User: What does the starting design look like, and how does it sit on its target, a Nudix hydrolase domain-containing protein?

Target: MREFLKNWSPKVETPSALRQAGALPYALVDGRMAFLLVTSRRSGKWIFPKGAIEPGLTPWDSAANEALEEAGVSGAIEQTPVGSYRASIGNDGVTLVDVDLYPLLVTQQHEHWREDNQRLRHWVTLSEAKRLLADRSLGRLAAQLHARHFEAAK

Starting design, an 84-residue minibinder: SKLERIRKYWYSVLTKELLNKYDNSKLYVSIDDDEFGVVFNRRIDGKIYTVKTFLPKEDVAEYTDEDVKHMVNVFIKTANELFK

Co-folded model of the target and the binder:
Amino acid sequence: MREFLKNWSPKVETPSALRQAGALPYALVDGRMAFLLVTSRRSGKWIFPKGAIEPGLTPWDSAANEALEEAGVSGAIEQTPVGSYRASIGNDGVTLVDVDLYPLLVTQQHEHWREDNQRLRHWVTLSEAKRLLADRSLGRLAAQLHARHFEAAK
Amino acid sequence: SKLERIRKYWYSVLTKELLNKYDNSKLYVSIDDDEFGVVFNRRIDGKIYTVKTFLPKEDVAEYTDEDVKHMVNVFIKTANELFK
């Protein structure tokens, strides 16, 4: 056994107190999965739609609203997140939140939406998502959703 | 392939030892362009606890059966300690 593996351990991530909700928008076409990315308004980096959980809404309904407002899409939102990632918010980059990503099977794409003059949207394959998404955690979450469907197909 | 055999081993053993043991849990074992990824998470009181590893595919392709068995056992031990 390799020497480094004797001391190897997996990473453990425990939740933070500050939480947001986001959608992981996807479509299934001929057994292939595509993901919908949007640009961040501030930085222009590719991300998934997300935001603060709206008072009075469940986290998954809040995530569905973010997808509609930021990406102009709607569909079937799942009530269980695929996972979470840690993001920084605020201008100073010190405030950290956990973002739970809820899979959204897209059934409608609207031509006009609330933030269509502030954000781009782009349908991509998993490979493209991993290249375009600035945060590696986002690409890994897309890969997890992809593996869920790939495992079921086999 | 050797990588697919290793993925199936991780998935089979962790399904038995973790996924079937802990409620509200999910298991992902994936191979993509550059990484071999294993993610186990569990939702407790609306919060997600995660045990994960991501390894370069070229490294995993060189692991012996002993190496893989050890890593799987350490992964299981870590998850059991977290959720006991």

Expert: The binder's third strand pairs with the target's backbone at Lys11 and Glu13, while its third helix covers the target's N-terminal stretch, including Leu5, Trp8 and Pro10. An acidic patch, from binder Asp32 to Glu35, faces target Lys130, Arg136 and Arg140. All structures here are computed, and every binding outcome is judged from those predicted interfaces, not measured. Each trial alters the template, the best design so far.

User: Does the variant with isoleucine in place of Lys26 bind less well than the starting template?

Expert: No, it is predicted to bind better, and becomes the template. On the first strand, lysine only grazes target Thr80, while isoleucine also brushes Pro81. A nonpolar side chain may suit that proline, though such light contact explains little.

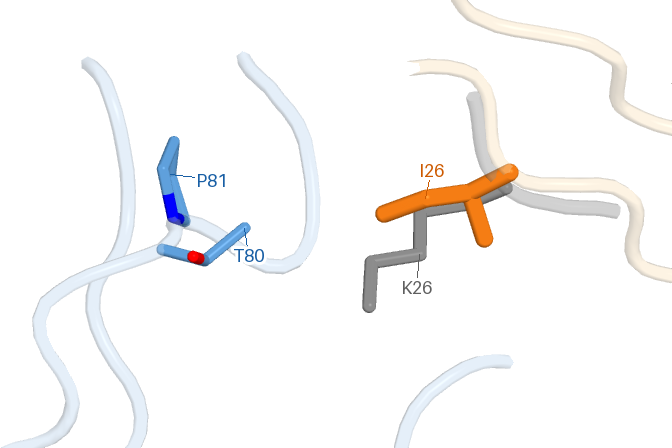
Isoleucine in place of Lys26 beside target Thr80 and Pro81, with the old side chain gray, the new one orange and target residues blue. Dashes in these pictures mark polar contacts in a single prediction; the text counts only contacts that most of the models share.

User: Does serine in place of Thr53 make this a weaker binder?

Expert: No, predicted binding is about unchanged, so threonine stays. This third-strand residue rests against target Trp8 and Pro10. Serine, a methyl group smaller, keeps only Pro10, and small gains elsewhere may offset that loss.

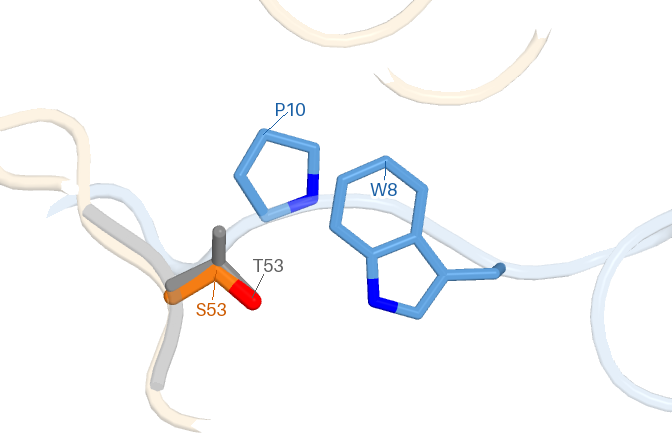
Serine in place of Thr53, with target Trp8 and Pro10.

User: Is the binder improved by tryptophan in place of Arg7 together with lysine in place of Arg43?

Expert: It appears not; predicted binding worsens sharply. In the first helix, tryptophan skims target Glu151 as arginine does, but lacks its complementary charge. On the second strand, Lys43 trades faint contact with target Thr80 and Pro81 for a hydrogen bond to the Gln79 backbone. Binder Glu35 also loses its salt bridge to target Lys130. This trial cannot separate the swaps, and neither is kept.

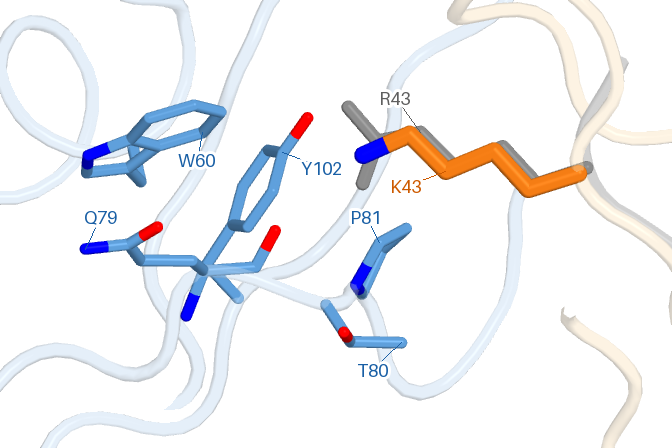
Lysine in place of Arg43, with target Gln79, Thr80 and Pro81.

User: I only have budget for variants that improve binding. Does arginine in place of Thr50 qualify?

Expert: It doesn't; predicted binding falls steeply. Arginine preserves the third strand's backbone bond to target Glu13 and adds salt bridges to Glu13 and Asp98, but approaches the target's positive Arg86. Meanwhile binder Ile48 leaves target Pro81 and Gly83, and binder Glu35 loses Lys130. The long side chain may unsettle the surrounding fit.

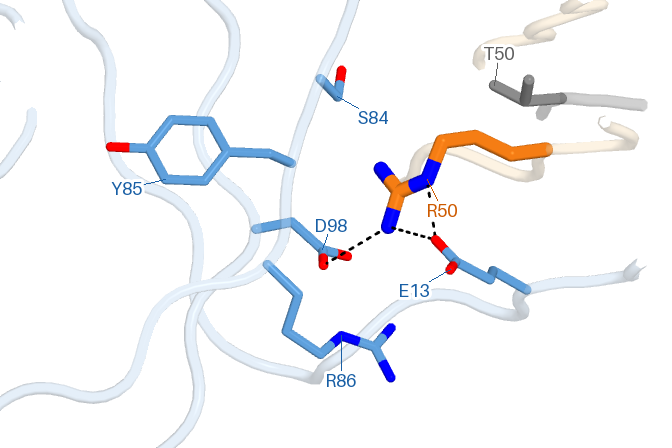
Arginine in place of Thr50, with target Glu13, Ser84, Arg86 and Asp98.

User: True or false: phenylalanine in place of Tyr28, plus arginine in place of Ile48, would outperform the template.

Expert: False, it is predicted to underperform badly. On the first strand, Tyr28 lies against target Val82, Gln144 and Arg148, whereas phenylalanine retains only Gln144. On the third, Arg48 gives up isoleucine's fit against target Pro81 and Gly83 for a salt bridge to Asp100. The acidic patch also loses links to target Lys130. Either swap could be responsible.

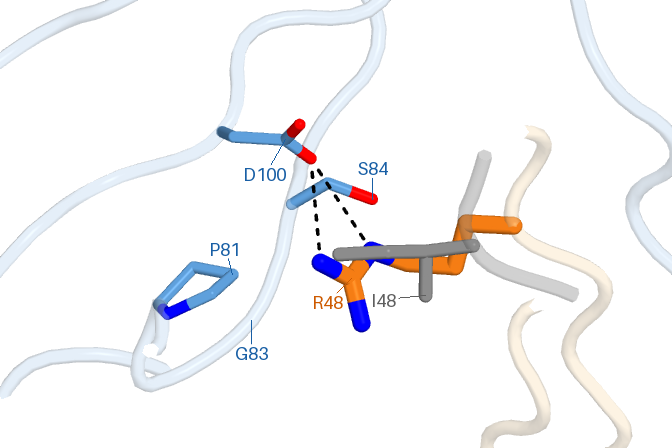
Arginine in place of Ile48, with target Pro81, Gly83 and Asp100.

User: Up, down or flat: how does arginine in place of Asp33 affect binding?

Expert: Far down, in the prediction. This loop aspartate just reaches target Ser127, and arginine forms a hydrogen bond there. However, binder Asp34 and Glu35 both lose their salt bridges to target Lys130. A bulky, positive residue probably disturbs an acidic loop facing a basic surface.

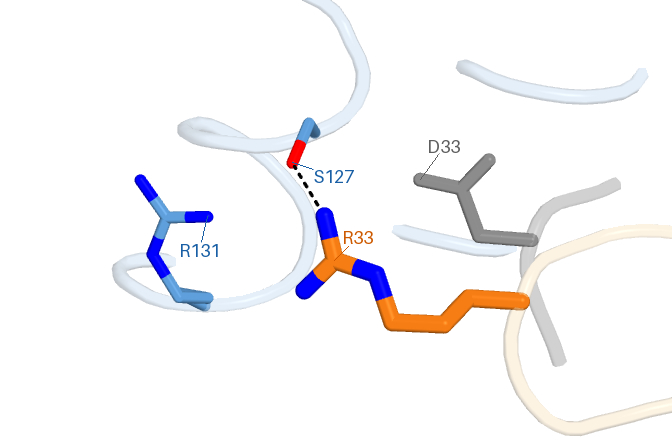
Arginine in place of Asp33, with target Ser127 and Arg131.

User: Does the variant with leucine in place of Glu35 bind less well than the template?

Expert: Yes, far less well, as modelled. From the second strand, glutamate bridges to target Lys130, Arg136 and Arg140. Leucine finds no lasting partner, and the neighbouring Asp34 loses target Lys130 too. The negative charge appears to anchor this side of the interface.

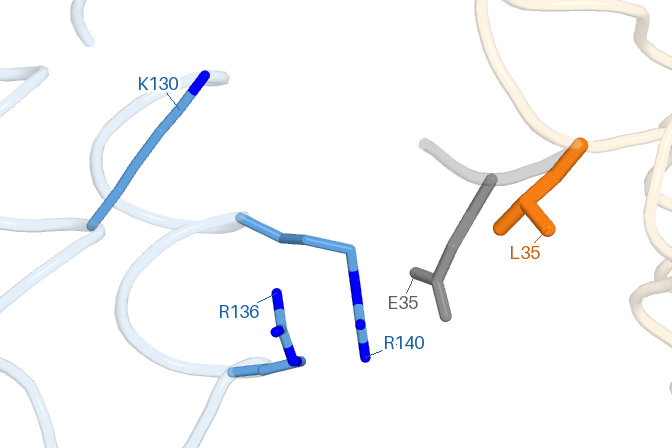
Leucine in place of Glu35, with target Lys130, Arg136 and Arg140.

User: Does phenylalanine in place of Leu55 make this a weaker binder?

Expert: No, a stronger one by prediction, and it becomes the template. At this third-strand position leucine hardly reaches target Trp8, while the larger aromatic ring settles against it. Binder Tyr28 also gains a hydrogen bond to the target's Val82 backbone. Either contact may help in this setting.

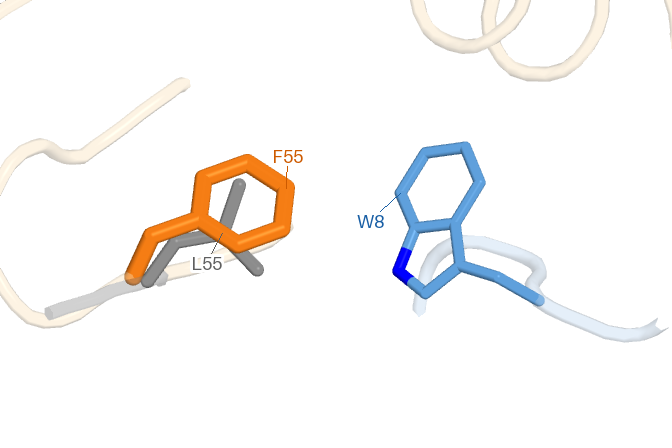
Phenylalanine in place of Leu55, with target Trp8.

User: Is the binder improved by phenylalanine in place of Ser30 along with glutamate in place of Lys52?

Expert: It appears so; predicted binding improves, and both enter the template. On the first strand, serine scarcely meets the target helix, whereas Phe30 lies across its Ala143, Gln144 and Ala147, where small alanines leave room for a ring. On the third strand, Glu52 keeps the backbone bond to target Lys11, but turns a salt bridge with Glu13 into a meeting of like charges. Binder Arg7 gains a salt bridge to target Glu151. The new packing is a plausible cause, but neither swap is tested alone.

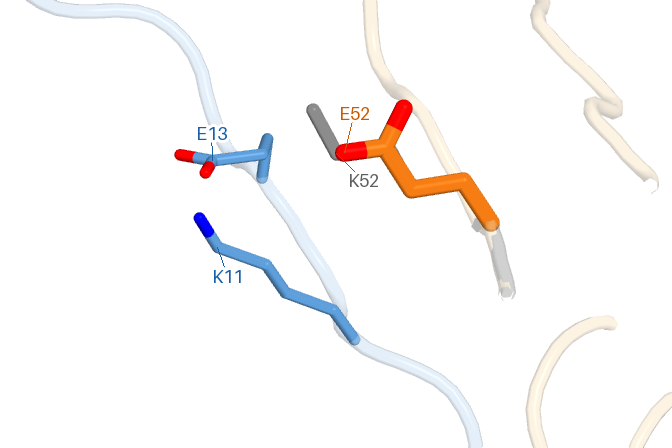
Glutamate in place of Lys52, with target Lys11 and Glu13.

User: Would leucine in place of Phe55, reversing the earlier swap, earn a place in my budget for improvements?

Expert: It wouldn't; predicted binding is about flat, so phenylalanine stays. Leucine has no stable contact with target Trp8, and binder Thr53 slips off target Pro10. The ring's benefit seems to depend on context, perhaps mattering less with Phe30 and Glu52 present.

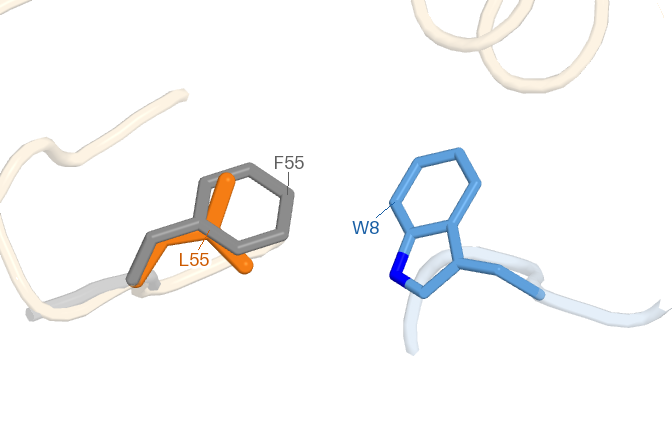
Leucine in place of Phe55, with target Trp8.

User: True or false: leucine in place of Tyr63 would outperform the template.

Expert: False, the two are predicted to roughly tie, and tyrosine remains. This loop residue leans on target Phe4, while leucine only brushes Arg2 and Leu5. The aromatic contact seems dispensable.

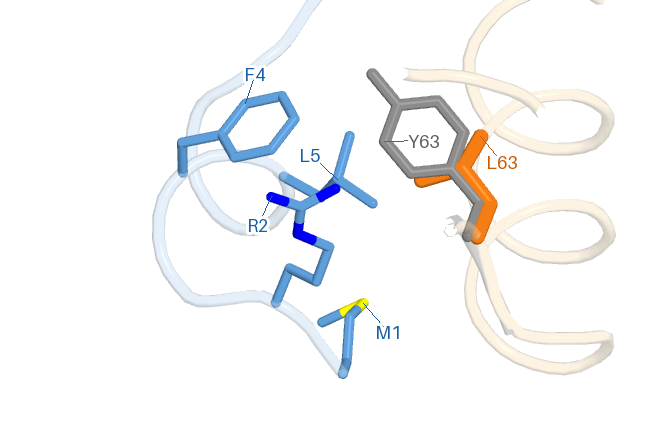
Leucine in place of Tyr63, with target Arg2, Phe4 and Leu5.

User: Up, down or flat for lysine in place of Arg43 with glutamate in place of Asp67?

Expert: Flat in the prediction, so neither is adopted. Like arginine, Lys43 merely grazes target Pro81. In the third helix, the longer Glu67 keeps target Leu5, reaches Met1, and makes a salt bridge and a hydrogen bond with Arg2, but binder His70 loses its packing against Leu5. Tolerance of Lys43 here casts suspicion on Trp7 in the earlier pair, although the template differs.

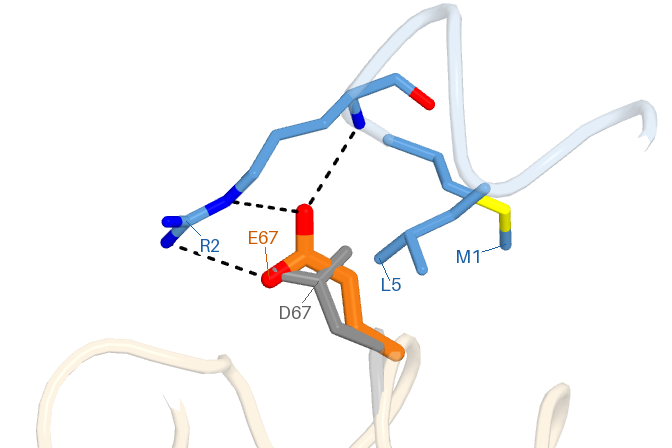
Glutamate in place of Asp67, with target Met1, Arg2 and Leu5.

User: With glutamate in place of Arg43 and lysine in place of Val51, does the variant bind less well?

Expert: Yes, much less well, by prediction. Glu43 loses even the faint touch on target Pro81. Lys51, on the third strand, still meets target Pro10, but binder Thr78 loses that proline and binder Val74 loses target Ser9. A charge may fit poorly in this nonpolar cluster, though the reversal at position 43 could also matter.

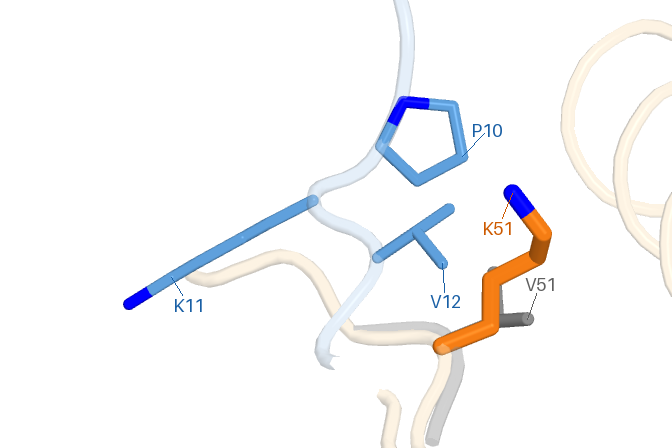
Lysine in place of Val51, with target Pro10, Lys11 and Val12.

User: Does tyrosine in place of Phe75 weaken the binder?

Expert: No, computed binding is essentially unchanged, and phenylalanine is retained. Either ring reaches from the third helix onto target Pro10, and the added hydroxyl finds no target partner.

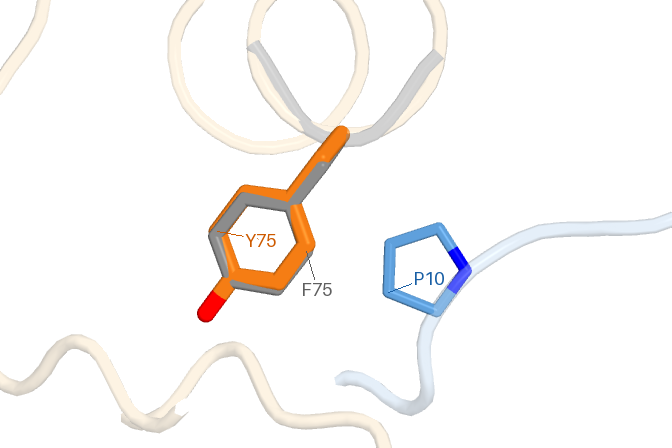
Tyrosine in place of Phe75, with target Pro10.

User: Is the binder improved by glutamate in place of Asp32?

Expert: It appears not; predicted binding is far worse. The loop aspartate forms a salt bridge with target Lys130. Glutamate instead reaches target Leu126, Ala143 and His146, hydrogen bonding to the histidine but nearing the negative Glu151. Binder Asp33 takes over from Asp34 at target Lys130, and binder Arg7 loses Glu151. Length seems to matter here as well as charge.

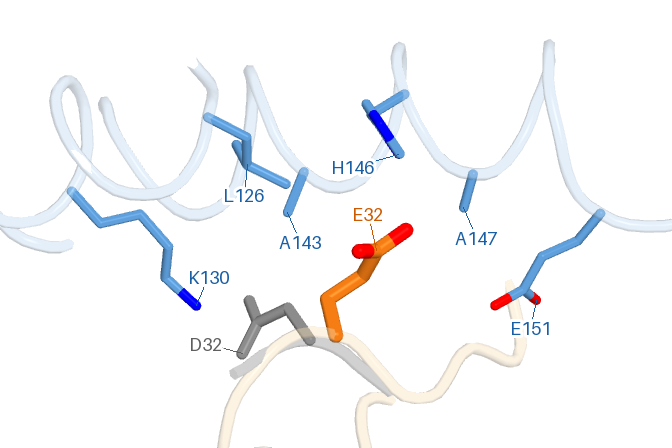
Glutamate in place of Asp32, with target Leu126, Lys130, Ala143, His146 and Glu151.

User: Does tryptophan in place of Asp33, with isoleucine in place of Phe75, qualify as an improvement worth my budget?

Expert: It doesn't; predicted binding drops heavily. Trp33 replaces a hydrogen bond to target Ser127 with packing against Ser127 and Lys130. Ile75 keeps target Pro10 and adds Trp8. Elsewhere, binder Tyr28 and Asn41 lose their hydrogen bonds to the target's Val82 backbone. The arginine result makes position 33 suspect, but isoleucine may share the blame.

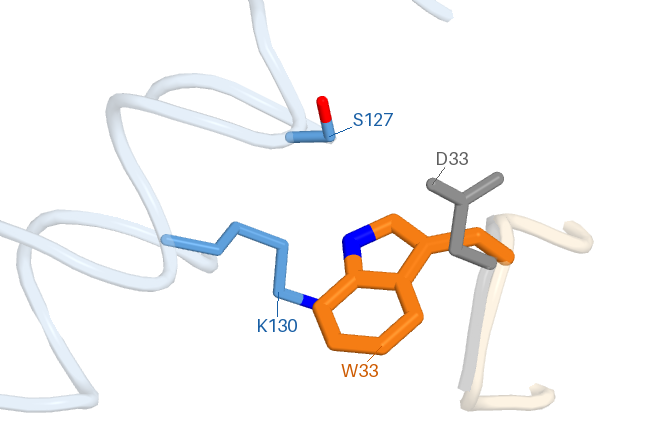
Tryptophan in place of Asp33, with target Ser127 and Lys130.

User: True or false: phenylalanine in place of Tyr49 would outperform the template.

Expert: False, a near tie is predicted, and tyrosine stays. Both rings sit on the third strand against target Thr14 and Pro15, suggesting that the hydroxyl adds little.

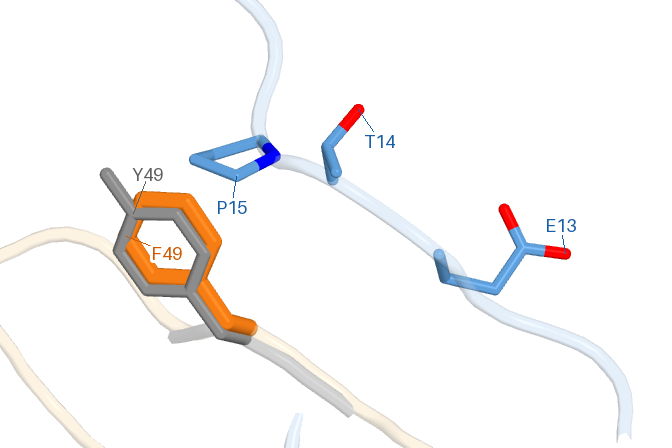
Phenylalanine in place of Tyr49, with target Glu13, Thr14 and Pro15.

User: Up, down or flat for methionine in place of Arg43 with glutamate in place of Asp67?

Expert: Flat, as computed, so the template stands. Met43 sits more fully against target Pro81 than arginine does. Glu67 again engages target Met1 and Arg2, while binder His70 again loses packing on target Leu5. The gains and the loss may cancel.

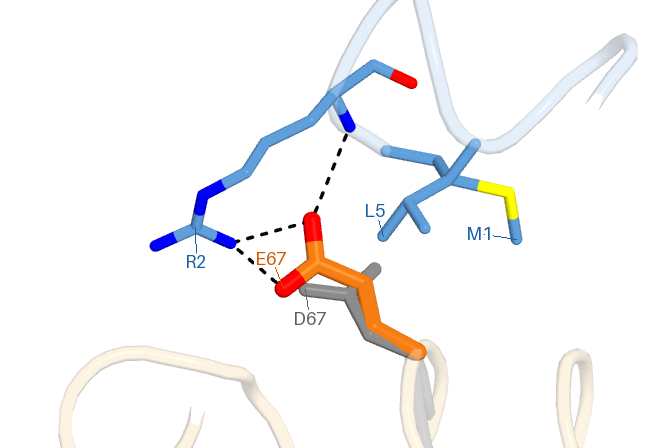
Glutamate in place of Asp67, with target Met1, Arg2 and Leu5.

User: Which design comes out best overall?

Expert: The one carrying Ile26, Phe30, Glu52 and Phe55. It is predicted to bind far better than the start, with a confidently modelled interface.

Final design: SKLERIRKYWYSVLTKELLNKYDNSILYVFIDDDEFGVVFNRRIDGKIYTVETFFPKEDVAEYTDEDVKHMVNVFIKTANELFK

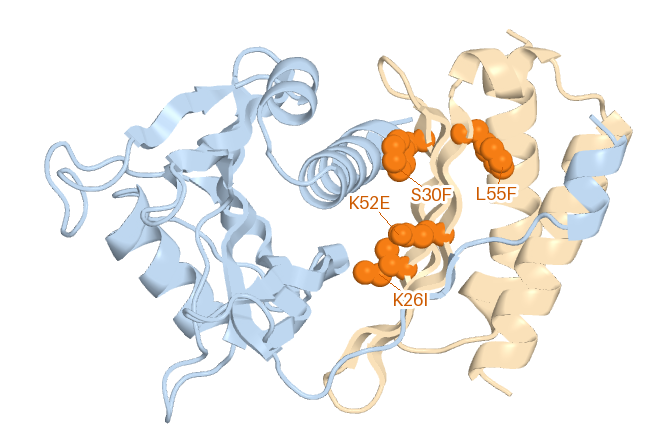
The whole final complex, with the target pale blue, the binder pale orange and side chains that differ from the start as orange spheres.

User: So what does this target want from a binder?

Expert: The predictions favor an acidic patch facing target Lys130, Arg136 and Arg140, with a short aspartate at binder position 32, another at 33, and glutamate at 35. They also favor backbone pairing through binder positions 50 and 52, with compact threonine at 50.

Around these, the favored contacts are largely nonpolar: binder Val51 and a ring at 75 on target Pro10, a ring at 49 on target Pro15, and Ile26 and Ile48 near target Pro81. Binder Tyr28 and Phe30 cover the target helix around Gln144, though the evidence for them, and for Ile48 and Val51, comes from paired swaps. Binder Phe55 helps only in some settings, and positions 53, 63 and 67 tolerate the changes tried.

The predictions argue against lengthening Asp32, removing the charge at 35, or putting arginine at 33 or 50. New salt bridges are poor compensation when the established fit is lost.